# Side-chain choices in a minibinder for a fungal lipid transfer protein

The target is the phosphatidylglycerol/phosphatidylinositol transfer protein from leotiomyceta: MKLLSTTAAVLLLAAPLSASARSLDFFDFNQQSPISTADKAFPVAGDNPLTYCSDPSNNILQIDSVDLSPNPPQPGQTLTIVAKGTFREKVDEGSKVLLQVKYGLIRLINQEADLCEQIENVDLHCPLEKGKMTFTKDVELPKEIPPGKYSVLADVYTEDKRKITCLEANDIVFNR

The starting binder has 73 residues: QLSKEEMLEEMEEMFDEFAEKIDEKYGPDNEEGAELLFYFMIDYIAFYRNLDKDDGFEERYEEYRETMDYYFN

Backbone model:
């Protein structure tokens, strides 16, 4: 579970890698708007399975590259994430992330979380200053993830609802 | 009778079948179905993590099967 959130959140967010005891409070089906732009693919540069949810040209975070090793991520292996980008403005307290995780067609997680709390999990702290940023992180993926197709989405926005970024990875196959 | 590997394979198949049944009964965007699948996912992970750690794995396997059967049989 945390693995799928970690994959989606890797650029700006990390769900807690542990704390499955808090998982039942994750389920919030107060739906945001439907993802209506899925038919227009906007790939994220680098070696990764990520696409933008919509046209990224006005995003506060301009991503230069994301490189995952291994790509795709694999259960039971350390995932190395190298991401480079530029914040067009400071990102501060009050920003949110909508995390969605699907197993097959079933939306397991649909939760809005506090961005500044979530990035602590990858040793980032608000404010995220305007300018260039390089992010490197190793995360361990549990081997015990049930096999299947997973899809993840992270929609990140400021308190006044301006888009920081929105990233998704669809139909990621995990095998044992 | 089953090996640890065979039990894990059966649990994988059972989990996939229950995900299909949850989708059929509740649909993809239903809180009750999602909570149930998440519960089974946590139990699958717990079983897998403890598969090699103690002598009681067969009892936990049978308990897991009974729990899943309770929800769908």
């Amino acid at each position: 579970m945390k693995l799928l959130s970690t994959t989606a959140a890797v650029l700006l967010l990390a769900a807690p890698l542990s704390a499955s005891a808090r998982s039942l409070d994750f389920f919030d089906f107060n739906q945001q708007s439907p993802i209506s732009t899925a038919d227009k693919a906007f790939p994220v540069a680098g070696d990764n399975p990520l696409t933008y949810c919509s046209d990224p040209s006005n995003n506060i975070l301009q991503i230069d590259s994301v490189d995952l090793s291994p790509n795709p991520p694999q259960p039971g292996q350390t995932l190395t994430i190298v991401a480079k980008g530029t914040f067009r403005e400071k990102v501060d307290e009050g920003s949110k992330v909508l995390l969605q995780v699907k197993y097959g067609l079933i939306r397991l997680i649909n939760q809005e979380a506090d961005l500044c709390e979530q990035i602590e999990n990858v040793d980032l702290h608000c404010p995220l200053e305007k300018g260039k940023m390089t992010f490197t992180k190793d995360v361990e993926l549990p081997k015990e993830i049930p096999p299947g197709k997973y899809s993840v989405l992270a929609d990140v926005y400021t308190e006044d609802k301006r888009k920081i970024t929105c990233l998704e990875a669809n139909d990621i196959v995990f095998n044992r | 009778q089953l090996s640890k590997e065979e039990m894990l394979e059966e649990m994988e198949e059972m989990f996939d079948e229950f995900a299909e049944k949850i989708d059929e009964k509740y649909g993809p965007d239903n809180e009750e179905g999602a909570e149930l699948l998440f519960y089974f996912m946590i139990d699958y992970i717990a079983f897998y993590r403890n598969l090699d750690k103690d002598d009681g794995f067969e009892e936990r396997y049978e308990e897991y099967r009974e729990t899943m059967d309770y929800y769908f049989n």

The binder meets the target with two helices and their connecting loop. On the target, Tyr103, Leu105, Ile106, Leu108, Pro146, Pro147 and Tyr150 form a largely nonpolar surface, bordered by charged Arg107, Lys143, Glu144 and Arg176. All structures and binding effects here are computed predictions, not experimental measurements.

Each candidate makes substitutions in the baseline, the best binder so far, and is compared with it.

## Candidate 1: position 31

Phenylalanine in place of Glu31, in the second helix, is predicted to bind far more weakly. The glutamate has no steady target contact, and the variant cannot be placed reliably, so the contacts leave the loss unexplained. Glu31 stays.

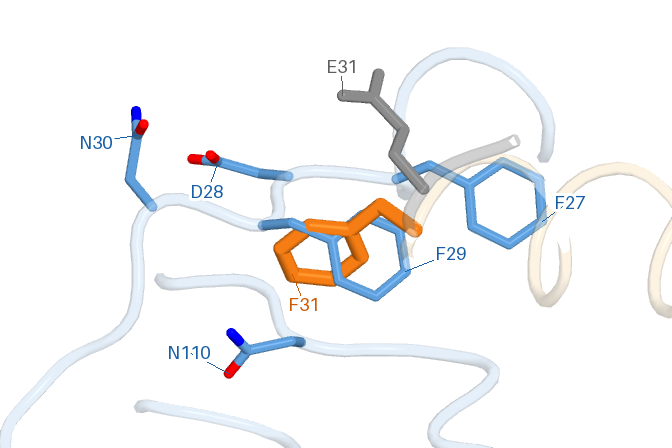
Phenylalanine in place of Glu31 near target Phe27, Phe29 and Asn110, with the old side chain gray, the new one orange and target residues blue. In every panel, a dashed line is a polar contact in that particular model; a bond that most other predictions lack is treated as absent in the text.

## Candidate 2: positions 38 and 49

With alanine in place of Phe38 and asparagine in place of Arg49, predicted affinity is much lower. In the baseline's second helix, Phe38 rests against target Met1 and Arg49 forms a salt bridge with target Glu144. The variant has no dependable binding geometry. Losing either the ring or the charge could be responsible, and neither substitution is kept.

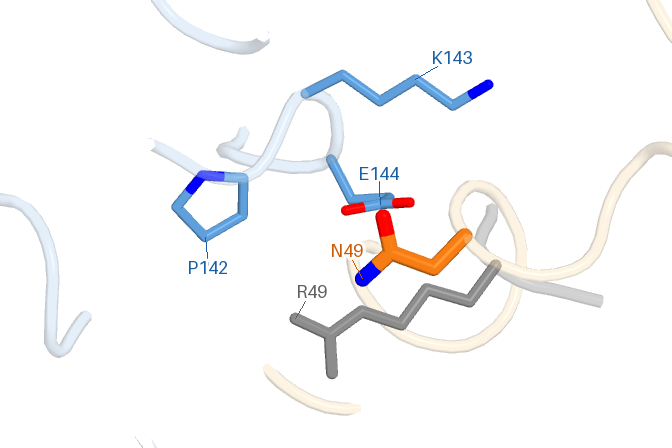
Asparagine in place of Arg49, with target Pro142, Lys143 and Glu144.

## Candidate 3: position 23

Tyrosine in place of Asp23, in the first helix, ranks higher. Aspartate touches only target Ile106, whereas tyrosine covers both Leu105 and Ile106. An aromatic ring probably suits these greasy side chains better than a carboxylate, which is costly to strip of water. Binder Ala34 also gains contact with target Leu108, while binder Pro28 loses Leu105. Tyr23 joins the baseline.

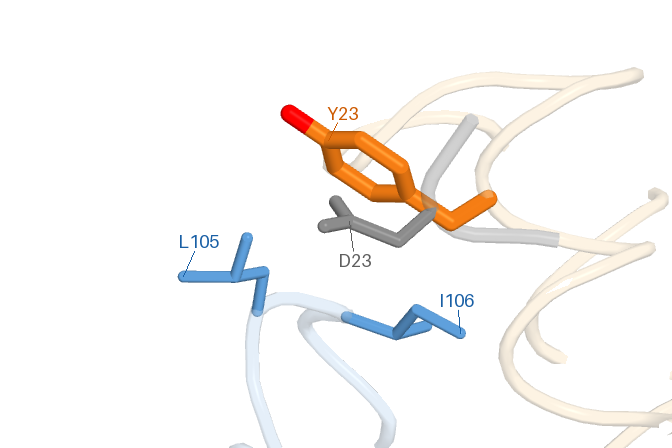
Tyrosine in place of Asp23, with target Leu105 and Ile106.

## Candidate 4: position 29

Lysine in place of Asp29, in the loop, leaves predicted affinity about the same. The salt bridge to target Arg107 gives way to neighboring like charges, but lysine still lies against the arginine and has a backbone hydrogen bond to it. Tolerance of a charge reversal suggests that the bridge contributes little. Asp29 remains.

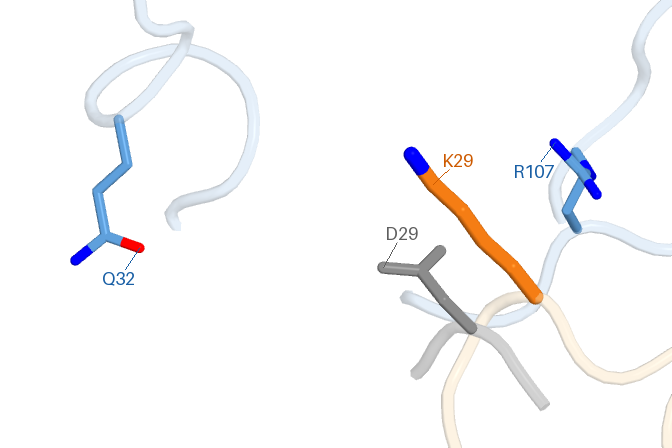
Lysine in place of Asp29, with target Gln32 and Arg107.

## Candidate 5: position 15

The binder with isoleucine in place of Phe15 is predicted to bind more tightly. Both side chains reach from the first helix to target Tyr103 and Pro146. The smaller, branched one may fit between them more comfortably, though the unchanged partners cannot establish that. Ile15 is carried forward.

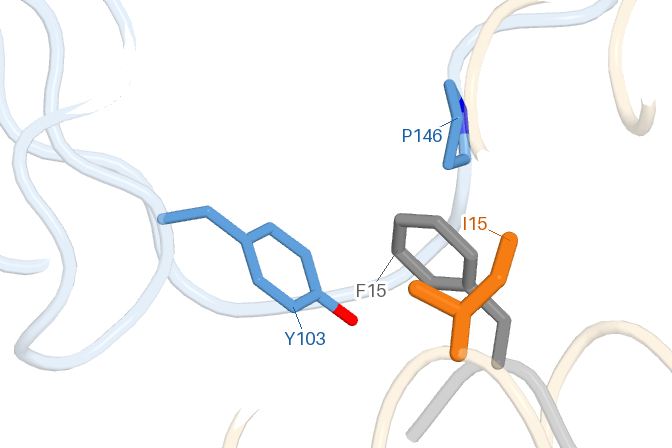
Isoleucine in place of Phe15, with target Tyr103 and Pro146.

## Candidate 6: position 37

For tyrosine in place of Leu37, the predicted effect is strongly negative. This second-helix position still touches target Tyr103, Ile106 and Leu108, but binder Ile22 loses contact with Ile106. A bulky ring with a polar hydroxyl may crowd a nonpolar space that leucine fills well. Leu37 is retained.

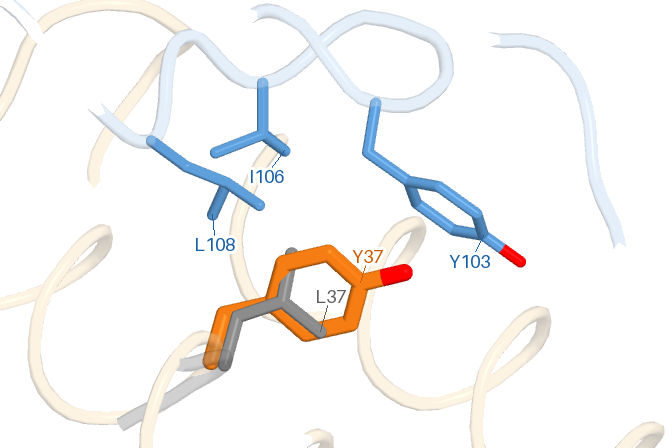
Tyrosine in place of Leu37, with target Tyr103, Ile106 and Leu108.

## Candidate 7: positions 34 and 49

Isoleucine in place of Ala34, together with glutamine in place of Arg49, ranks far lower. Ala34, in the second helix, sits against target Leu108 and may have little room to grow. Glutamine cannot reproduce arginine's salt bridge to target Glu144. The variant's placement is uncertain and the two effects cannot be separated, so both are discarded.

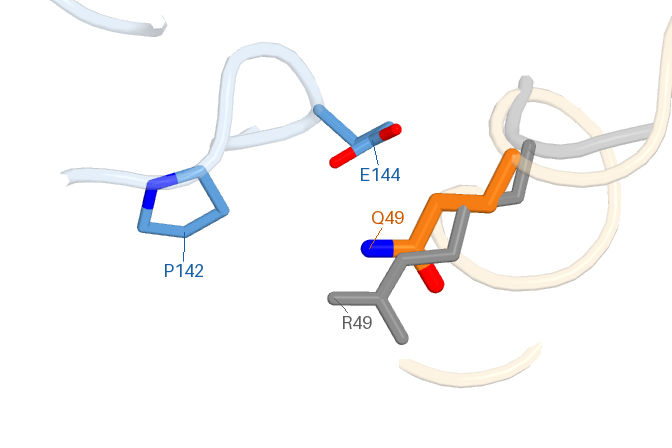
Glutamine in place of Arg49, with target Pro142 and Glu144.

## Candidate 8: position 23

Aspartate in place of Tyr23 restores the starting residue and is predicted to bind much more weakly. The ring that covers target Leu105 and Ile106 is gone, and no reliable complex emerges. This supports the inference that a small, charged group suits that patch poorly. Tyr23 stays.

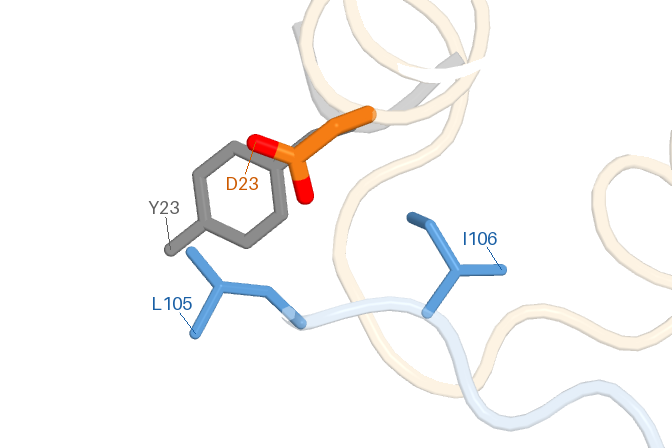
Aspartate in place of Tyr23, with target Leu105 and Ile106.

## Candidate 9: position 23

Asparagine in place of Tyr23 is far inferior by the score. Again, the model cannot settle on how the binder sits. Asparagine resembles aspartate without the charge, so charge alone is unlikely to be the problem: target Leu105 and Ile106 appear to need a broad nonpolar face. The baseline is unchanged.

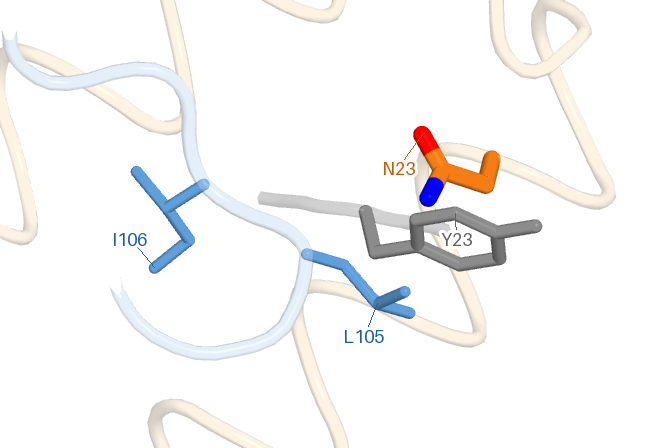
Asparagine in place of Tyr23, with target Leu105 and Ile106.

## Candidate 10: positions 42 and 49

With leucine in place of Ile42 and lysine in place of Arg49, predicted affinity is higher. Position 42, in the second helix, has no steady target contact before or after. Lysine stays against target Glu144 but lacks the salt bridge, and binder Ile22 and Tyr44 lose contact with target Ile106 and Pro147, respectively.

These contacts do not explain the gain. Leucine's greater helix preference might help, but neither substitution is tested alone. Both enter the baseline.

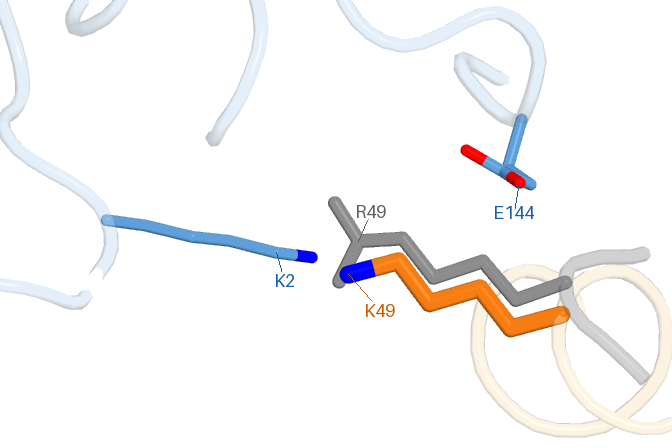
Lysine in place of Arg49, with target Lys2 and Glu144.

## Candidate 11: positions 12 and 23

Histidine in place of Glu12, combined with phenylalanine in place of Tyr23, ranks lower. In the first helix, histidine gives up the salt bridge to target Arg176 and hydrogen-bonds to the backbone of target Pro147, while binder Glu9 picks up a bridge to Arg176. Phenylalanine still covers target Leu105 and Ile106.

Other packing is rearranged, with binder Ile15, Ala19 and Ala34 losing contacts and Phe38 and Tyr44 gaining them. Either the lost carboxylate or the lost hydroxyl could matter, and neither substitution is adopted.

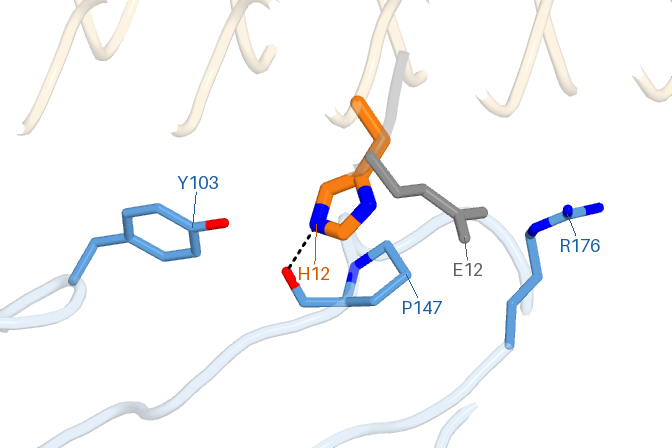
Histidine in place of Glu12, with target Tyr103, Pro147 and Arg176.

## Candidate 12: position 16

Leucine in place of Asp16, in the first helix, has an essentially neutral predicted effect. A hydrogen bond to target Tyr103 becomes nonpolar contact with the same residue, and binder Tyr44 regains target Pro147. Tyrosine offers both a hydroxyl and a ring, so the two interactions may be of similar value. Asp16 is kept.

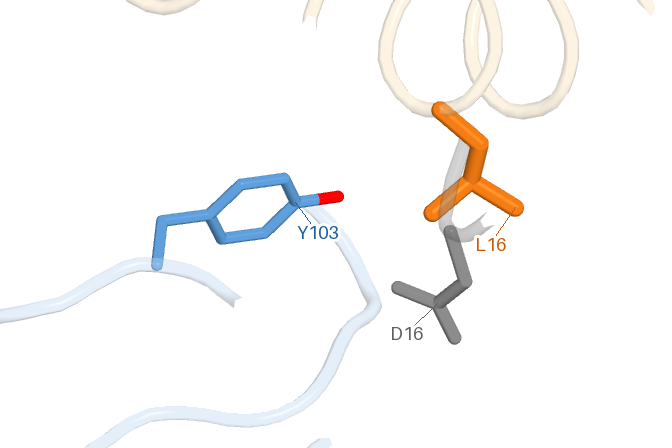
Leucine in place of Asp16, with target Tyr103.

## Candidate 13: positions 19 and 29

Threonine in place of Ala19 plus glutamine in place of Asp29 ranks about level with the baseline. Threonine keeps the first helix's contact with target Tyr103. Glutamine lies against target Arg107 without a salt bridge, again suggesting that the bridge is dispensable. Binder Ile22, Phe38 and Tyr44 gain contacts without a net benefit, and the baseline stands.

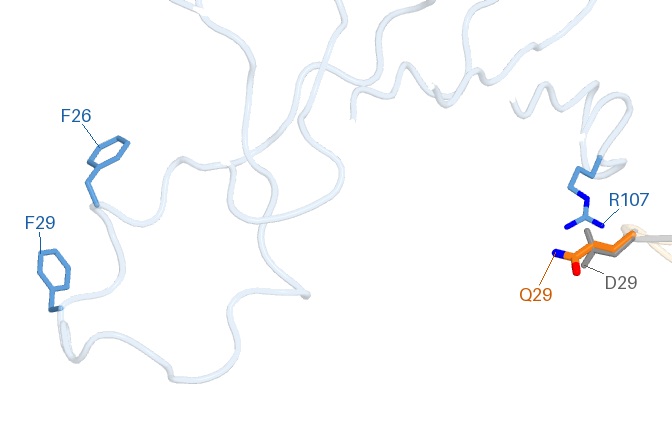
Glutamine in place of Asp29, with target Phe26, Phe29 and Arg107.

## Candidate 14: positions 5 and 45

Predicted affinity is far lower with tryptophan in place of Glu5 and histidine in place of Ile45. Near the start of the first helix, tryptophan only grazes target Arg176, where glutamate forms a salt bridge. In the second helix, histidine keeps contact with target Glu144 but loses Pro146, and the binder shifts on the target. Either loss could unsettle the interface, so both substitutions are dropped.

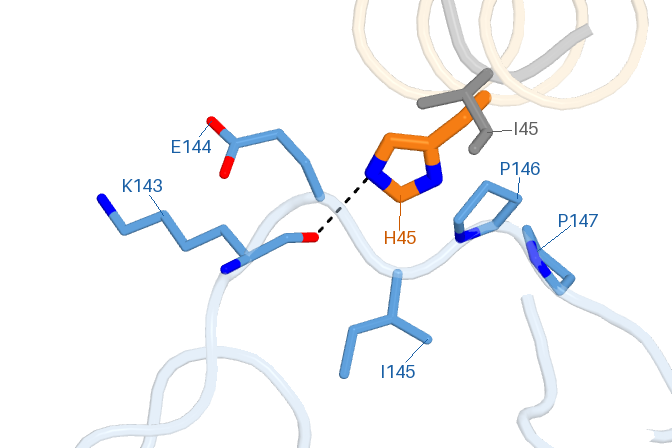
Histidine in place of Ile45, with target Lys143 through Pro147.

## Candidate 15: position 15

Histidine in place of Ile15 is predicted to bind far more weakly. It still touches target Tyr103 and Pro146, but binder Asp16 loses its hydrogen bond to Tyr103. Added contacts from binder Ile22, Leu37 and Tyr44 do not compensate. A polar ring probably suits this nonpolar spot poorly, and Ile15 remains.

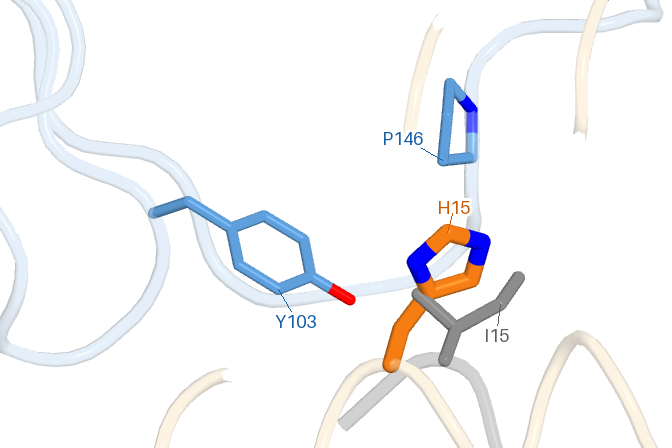
Histidine in place of Ile15, with target Tyr103 and Pro146.

## What the predictions favor

The best design is candidate 10, carrying Ile15, Tyr23, Leu42 and Lys49. It ranks far higher than the start, and its interface is predicted with confidence.

Final sequence: QLSKEEMLEEMEEMIDEFAEKIYEKYGPDNEEGAELLFYFMLDYIAFYKNLDKDDGFEERYEEYRETMDYYFN

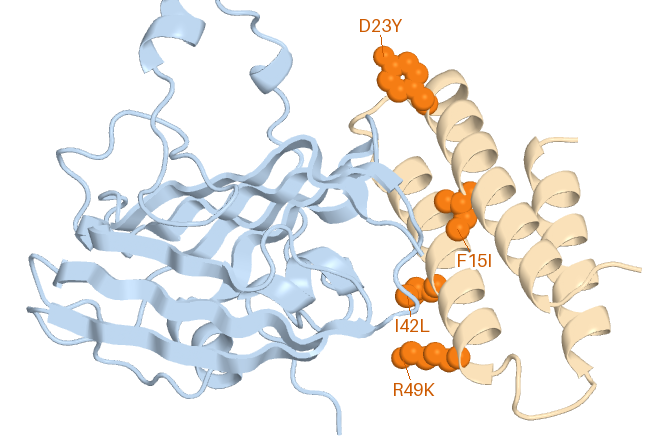
The final complex, with the target pale blue, the binder pale orange and side chains that differ from the start as orange spheres.

The predictions favor a closely fitted nonpolar center. Binder position 23 prefers a large aromatic group over target Leu105 and Ile106, with tyrosine the supported choice. Position 15 prefers isoleucine to phenylalanine or histidine against target Tyr103 and Pro146, and position 37 prefers leucine to tyrosine against Ile106 and Leu108. Binder Ala34, Met41, Tyr44, Ile45 and Tyr48 extend the packing, though none is tested alone.

Around this center, the best design pairs binder Glu5 and Glu12 with target Arg176, and binder Glu31 with target Arg22. It also keeps a positive residue at position 49 near target Glu144. Of these, only Glu31 is changed in isolation, so the case for the others is tentative. Positions 16 and 29 are more tolerant, each giving up a polar interaction with little predicted effect.

The predictions argue most clearly against small polar residues at 23, histidine at 15, tyrosine at 37 and phenylalanine at 31.